Mutating a nanobody against a Rieske domain-containing protein

The target is a Rieske domain-containing protein from Gammaproteobacteria.

Target sequence: MAFHGLIRLDQLYDGYRGVFRIGREEILLLQQEGRVYLLDNRCPHQGFPLDRGTLRGERLICPRHGFAFHIERGDCFQASSCSLRIWSVAYQGSVIGVEF

Starting nanobody sequence: EVQLQESGGGLVQAGGSLRLSCAASGRISSLIMMGWFRQAPGKEREFVAEILLRFGIPYYADSVKGRFTISRDNAKNTVYLQMNSLKPEDTAVYYCAALEPGSSDYTYWGQGTQVTVSS

A model of the two together, with the target as the first chain:
Amino acid sequence: MAFHGLIRLDQLYDGYRGVFRIGREEILLLQQEGRVYLLDNRCPHQGFPLDRGTLRGERLICPRHGFAFHIERGDCFQASSCSLRIWSVAYQGSVIGVEF
Amino acid sequence: EVQLQESGGGLVQAGGSLRLSCAASGRISSLIMMGWFRQAPGKEREFVAEILLRFGIPYYADSVKGRFTISRDNAKNTVYLQMNSLKPEDTAVYYCAALEPGSSDYTYWGQGTQVTVSS
Repeated sequence: MAFHGLIRLDQLYDGYRGVFRIGREEILLLQQEGRVYLLDNRCPHQGFPLDRGTLRGERLICPRHGFAFHIERGDCFQASSCSLRIWSVAYQGSVIGVEF
Repeated sequence: EVQLQESGGGLVQAGGSLRLSCAASGRISSLIMMGWFRQAPGKEREFVAEILLRFGIPYYADSVKGRFTISRDNAKNTVYLQMNSLKPEDTAVYYCAALEPGSSDYTYWGQGTQVTVSS
């Protein structure tokens, strides 16, 4: 397991949206109401980038298909068989990252 | 620029029904979502329902689930709010709103239509 740094805490703000590529993973970072969320950036149905999607409360809506995903749990509001991977947030000093 | 025109408001007895309409005109081809909000005197505007225009997928506030149904008519660029089992607490001015790409908040608003539910 290795830490992969994404961004410093002082660069974040509510409404922040950033995409980070680490190896084969494309990770979407969102900050809302003081909380950071890390999700797969690719919609599981056709791979459309979700950083272009609409965030309505806890719903991240793919602009291509209209599928909505819960930003904390990753489950799809429209179908029980689809979901996004949710990454656990890790910290080293003032840097937010992921471990895998 | 988008213009929204609500209609269908009025006075109805508790337990009754009303259907609100919101016709959109202007640069409407890029709109993602339309919805309904309401505001009672002395209260903040609150979310009622919204629908993804392309896919017809609705979302509702808990207070109206099972009683209200949002729908759309693509040919008329109109969304509807069917309000059943109305209660005095539903009395408010109802506003139509529309969301464009890249925004997290509704950008366009109608002028509102009054719904009054008498006991």

All structures and outcomes here come from prediction rather than from measurement.

The first design makes S104I in CDR3 of the nanobody (residues are numbered sequentially along each chain). It is disfavored by the calculation relative to the starting sequence, which remains the incumbent, the best design so far. A small polar side chain becomes a branched hydrophobic one, but neither sequence is placed reliably on the target, so no contact explains the result.

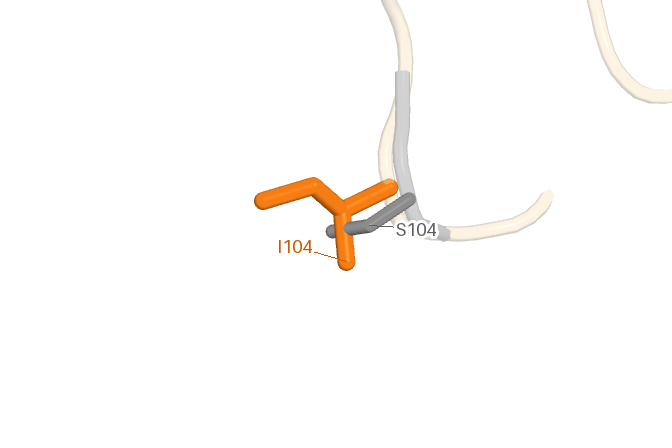
S104I is shown with the old binder laid onto the new pose, the old side chain gray and the new one orange; target residues, blue in close-ups, are too distant to be drawn here. Only one of the repeated predictions is pictured each time, with dashes for its possible hydrogen bonds; the discussion ignores those that don't recur across predictions.

L52Y, in CDR2, lowers predicted affinity. Tyrosine is larger than leucine and adds a hydroxyl group, but with the binding geometry uncertain before and after, neither feature can be blamed.

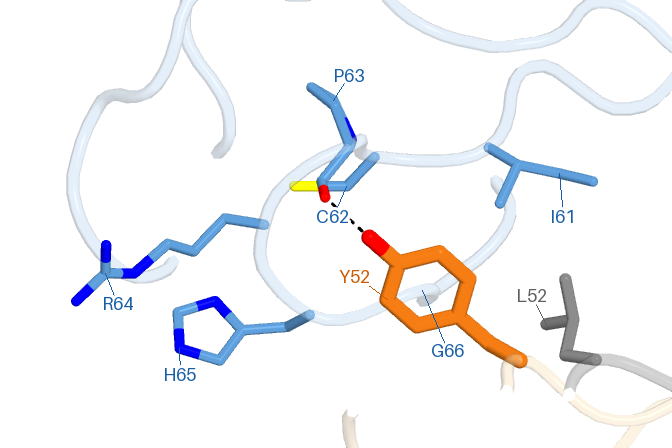
L52Y is shown with target residues I61 through G66.

E50D, also in CDR2, is disfavored. The mutation keeps the negative charge and shortens its reach by one methylene group. Again there is no dependable model of the complex to show why that matters.

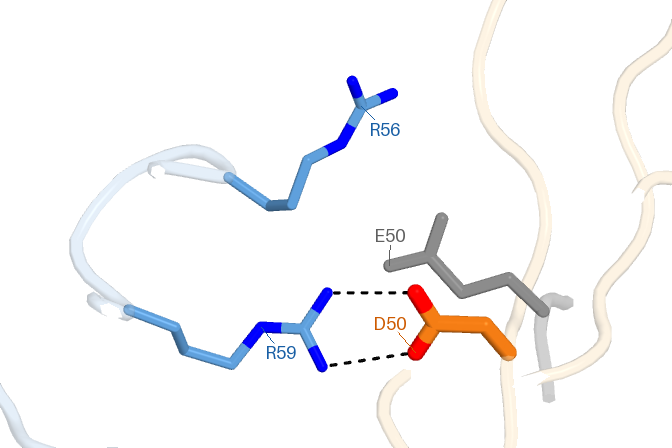
E50D is shown with target R56 and R59.

M34R+I57L has lower predicted affinity than the incumbent. It puts a positive charge into CDR1 and shifts the branch point of a hydrophobic side chain in CDR2. The pose stays unresolved, and the effects of the two mutations cannot be separated.

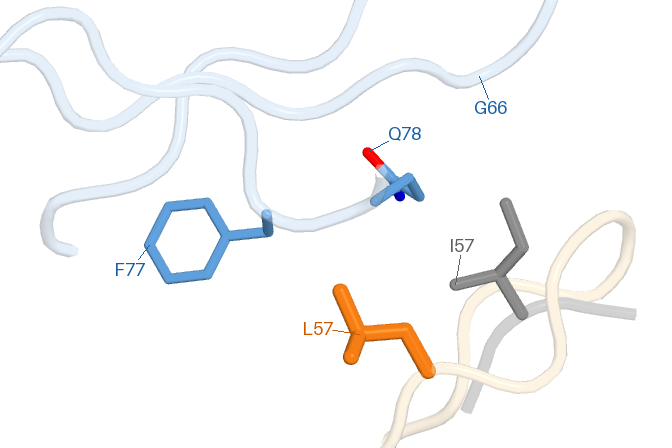
The I57L mutation is shown with target G66, F77 and Q78.

With S104W, the calculation again prefers the incumbent. The largest aromatic side chain offers plenty of surface to bury, yet placing it in CDR3 produces no well-defined complex.

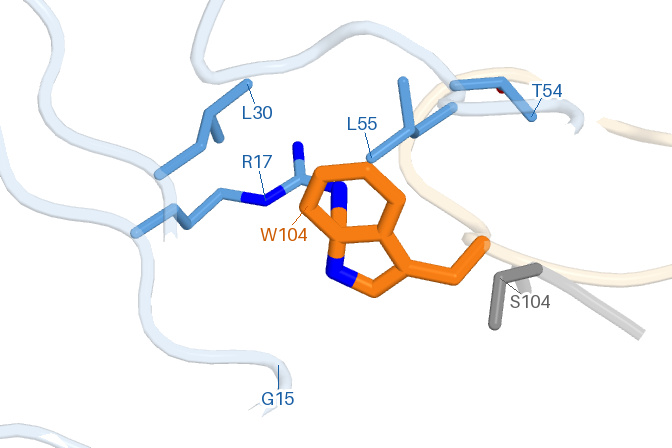
S104W is shown with target G15, R17, L30, T54 and L55.

S104M is disfavored as well, and its placement is also uncertain. Branched, aromatic and flexible hydrophobic residues have now all lost to serine, which suggests that this position prefers something small or polar. The starting sequence is still the incumbent.

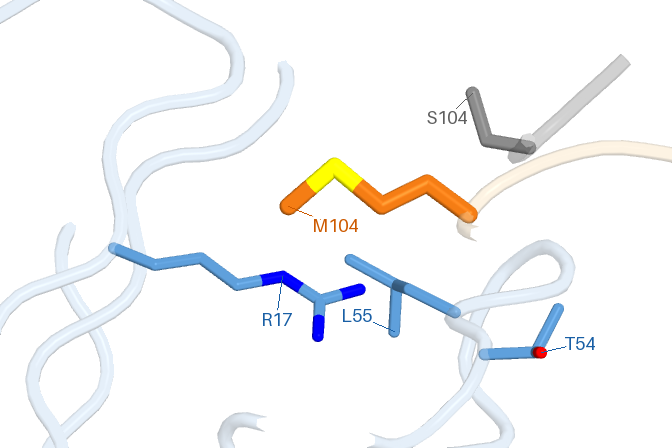
S104M is shown with target R17, T54 and L55.

F55W+I57L, both in CDR2, is favored by the calculation and becomes the incumbent. The nanobody now takes up a credible position on the target. Its W55 forms a hydrogen bond to the backbone of target H65 and lies against target G66, F67 and Q78, while its L57 also meets Q78. Tryptophan keeps the aromatic character of phenylalanine and adds a ring NH that can donate a hydrogen bond, a plausible way to fix the loop in place. Because the mutations arrive together, this comparison credits only the pair.

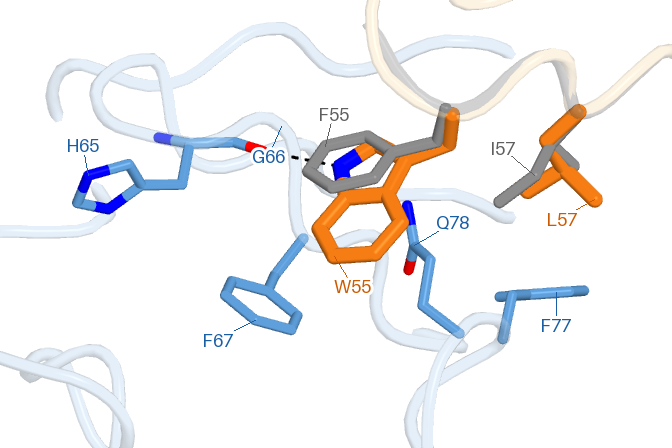
F55W+I57L is shown with target H65, G66, F67, F77 and Q78, with the old binder laid onto the new pose.

For W55F+Y59M, predicted affinity is far lower. In the incumbent, W55 holds the target patch around H65, and Y59, also in CDR2, rests against target R59. The variant has no reliable pose. Phenylalanine cannot supply tryptophan's hydrogen bond and methionine lacks tyrosine's flat ring, so either loss, or both, could be responsible.

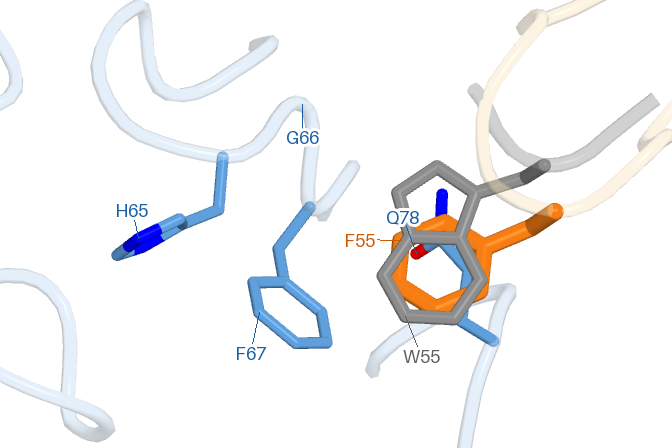
The W55F mutation is shown with target H65, G66, F67 and Q78.

Y106A, in CDR3, is strongly disfavored. The incumbent's Y106 lies against target R56, and once it is cut back to a methyl group the complex is no longer predicted with confidence. Aromatic rings make good partners for the long side chain and flat charged group of arginine, and this contact appears to be an important support.

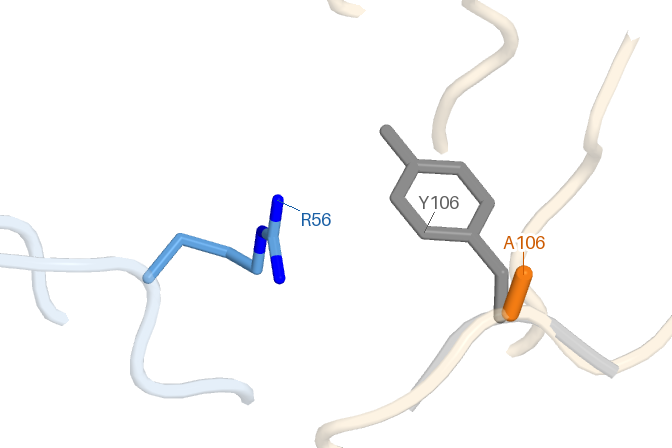
Y106A is shown with target R56, with the variant laid onto the earlier design's pose.

S104V brings a large drop in predicted affinity. In the incumbent, S104 forms a hydrogen bond to the backbone of target L55, whereas the valine design has no settled position. Valine is only modestly larger, but its side chain cannot form hydrogen bonds, so the likely cost is a backbone group left without its polar partner.

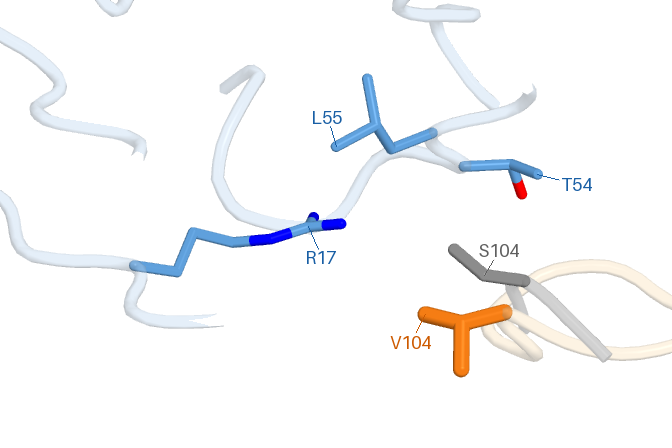
S104V is shown with target R17, T54 and L55, with the variant laid onto the earlier design's pose.

The calculation strongly disfavors W55Q+L57G. The pair removes both the ring that covers target G66, F67 and Q78 and the leucine beside Q78, and no trustworthy pose remains. Lost packing is a reasonable explanation, and glycine may also loosen the loop, but the share of each mutation is unknown.

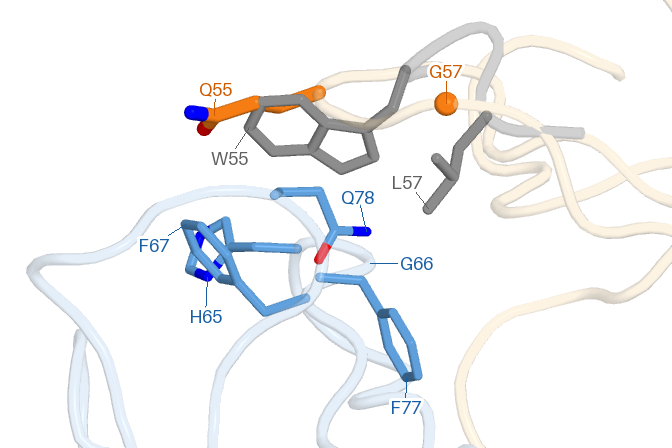
W55Q+L57G is shown with target H65, G66, F67, F77 and Q78.

W55Q alone also gives far lower predicted affinity. The pose becomes uncertain even with L57 retained, which isolates the importance of the nanobody's W55. Glutamine could in principle donate a hydrogen bond to the backbone of target H65, so a donor alone seems insufficient. The broad, rigid ring probably matters too.

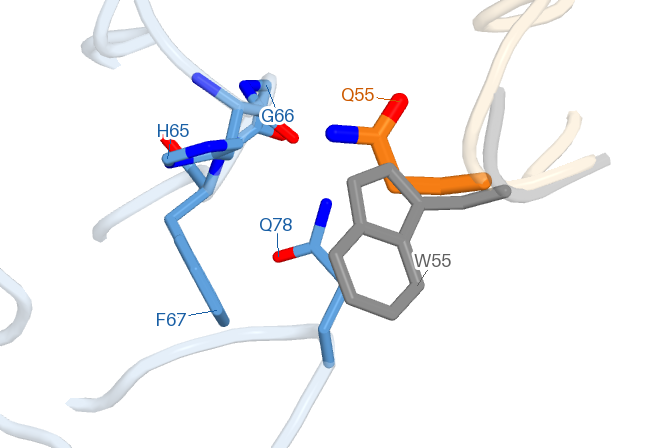
W55Q is shown with target H65, G66, F67 and Q78, with the variant laid onto the earlier design's pose.

S104W, now made in the F55W+I57L background, is strongly disfavored. The serine that bonds to the backbone of target L55 is gone, and confidence in the pose goes with it. Tryptophan has a donor of its own, but presumably cannot present it in the space that serine occupies. F55W+I57L remains the incumbent.

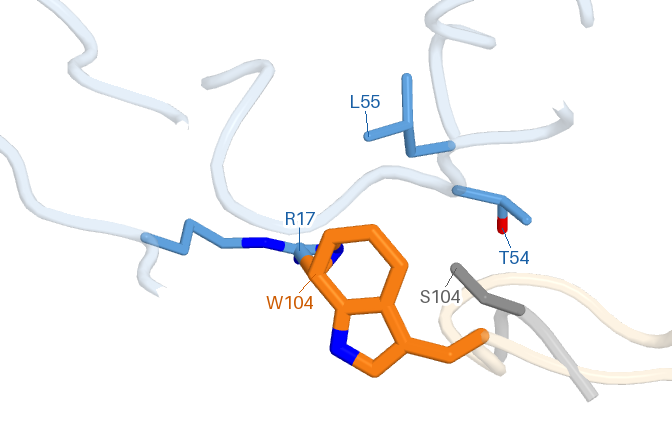
S104W is shown with target R17, T54 and L55.

Y59W raises predicted affinity and is carried forward. The nanobody's residue 59 lies against target R59 both before and after, so the gain involves no new partner. The larger, electron-rich indole may cover the arginine more effectively, although the contacts alone do not establish this.

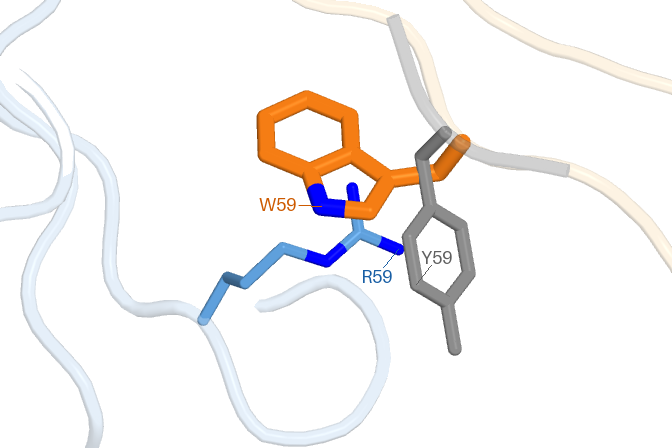
Y59W is shown with target R59.

S104D is favored by the calculation and joins the incumbent. Like serine in the preceding incumbent, aspartate forms a hydrogen bond to the backbone of target L55, sits against that residue and makes a backbone hydrogen bond to target R56. It also adds a salt bridge with target R17. This offers a consistent reading of the position: a compact polar group satisfies the target backbone, and a negative one also exploits the nearby arginine. Isoleucine, methionine, valine and tryptophan fit neither description.

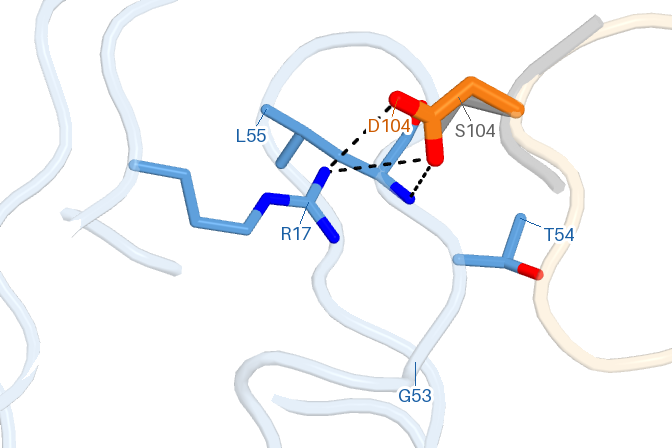
S104D is shown with target R17, G53, T54 and L55.

Y106F leaves predicted affinity essentially unchanged, so the incumbent keeps tyrosine. Both rings rest against target R56. Set beside the large loss with alanine, this implies that the ring does the work and the hydroxyl is dispensable.

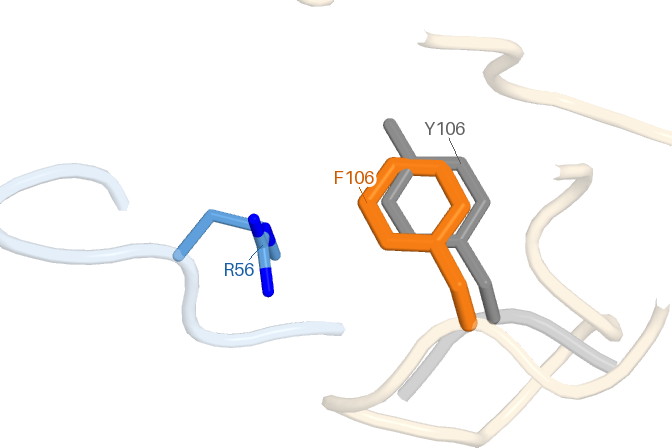
Y106F is shown with target R56.

With P101N, in CDR3, predicted affinity is higher, and the design becomes the incumbent. Proline makes only a packing contact with target P63. Asparagine preserves that contact and adds a hydrogen bond to the P63 backbone, which proline has no donor to make. Elsewhere, the nanobody's M33 and L99 come into contact with target R56. The gain may therefore reflect the new bond, a small resettling of the loops, or both.

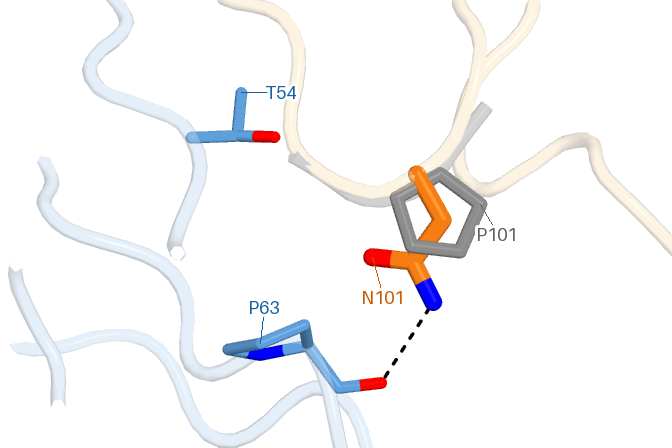
P101N is shown with target T54 and P63.

I32L, in CDR1, is neither favored nor disfavored, and it is not retained. Isoleucine only grazes target T54, I61 and C62, while leucine fits more closely against T54 and I61. However, the neighboring nanobody residue M33 loses its contact with target R56, and the two changes may cancel.

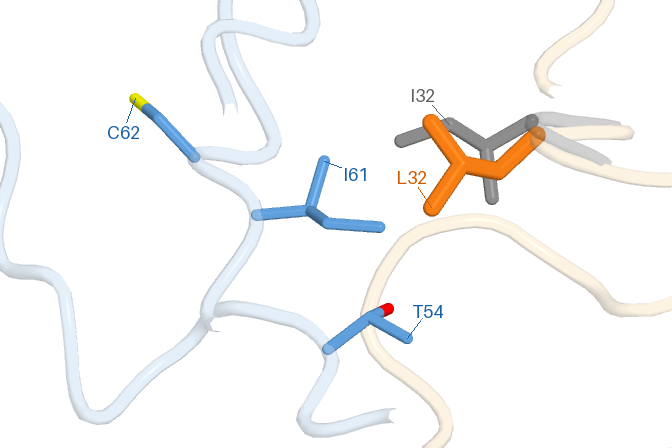
I32L is shown with target T54, I61 and C62.

S103F, in CDR3, makes no appreciable difference to predicted affinity, and serine stays. Either residue forms a backbone hydrogen bond to target T54, and the phenyl ring finds no additional partner. An interaction made through the main chain would explain why such different side chains are tolerated.

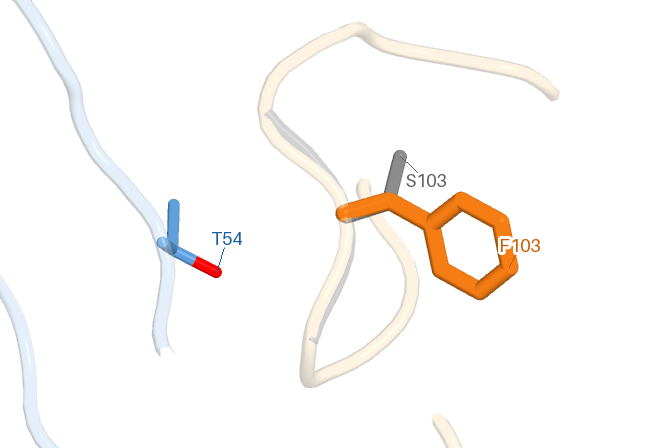
S103F is shown with target T54.

The best design overall is F55W+I57L+Y59W+P101N+S104D. Its predicted affinity is far higher than that of the starting nanobody, and its interface is modelled with confidence.

Final sequence: EVQLQESGGGLVQAGGSLRLSCAASGRISSLIMMGWFRQAPGKEREFVAEILLRWGLPWYADSVKGRFTISRDNAKNTVYLQMNSLKPEDTAVYYCAALENGSDDYTYWGQGTQVTVSS

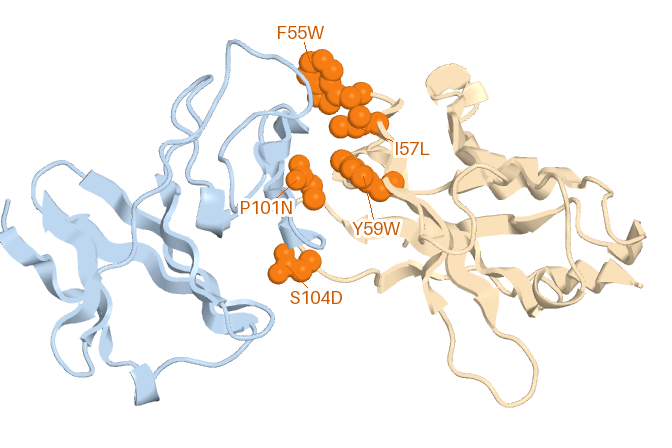
The whole final complex is shown with the target in pale blue, the nanobody in pale orange and the side chains that differ from the start as orange spheres.

Against this target, the predictions favor a binder that meets arginines with aromatic rings and acidic groups, and gives exposed backbone a hydrogen-bonding partner. In CDR2, that means tryptophan at 55 for target H65, G66, F67 and Q78, and tryptophan at 59 for target R59. The nanobody's L57 lies against target F77 and Q78, though its own contribution is never isolated. Among the unchanged nanobody residues, E50 forms salt bridges with target R56 and R59, L52 meets target I61, and R54 rests on target H65. E50D and L52Y are disfavored, but only the starting background, with its uncertain pose, provides that evidence.

In CDR3, the predictions favor asparagine at 101 for the backbone of target P63, aspartate at 104 for target R17 and the L55 backbone, and either tyrosine or phenylalanine at 106. That ring joins the nanobody's M33 and L99 around target R56. Binder positions 102 and 103 hold target T54 through backbone hydrogen bonds, and positions 103 and 32 each tolerate the substitution tried there. The changes to avoid, as far as the calculation can tell, are replacing the tryptophan at 55, removing the ring at 106, and putting a hydrophobic side chain at 104.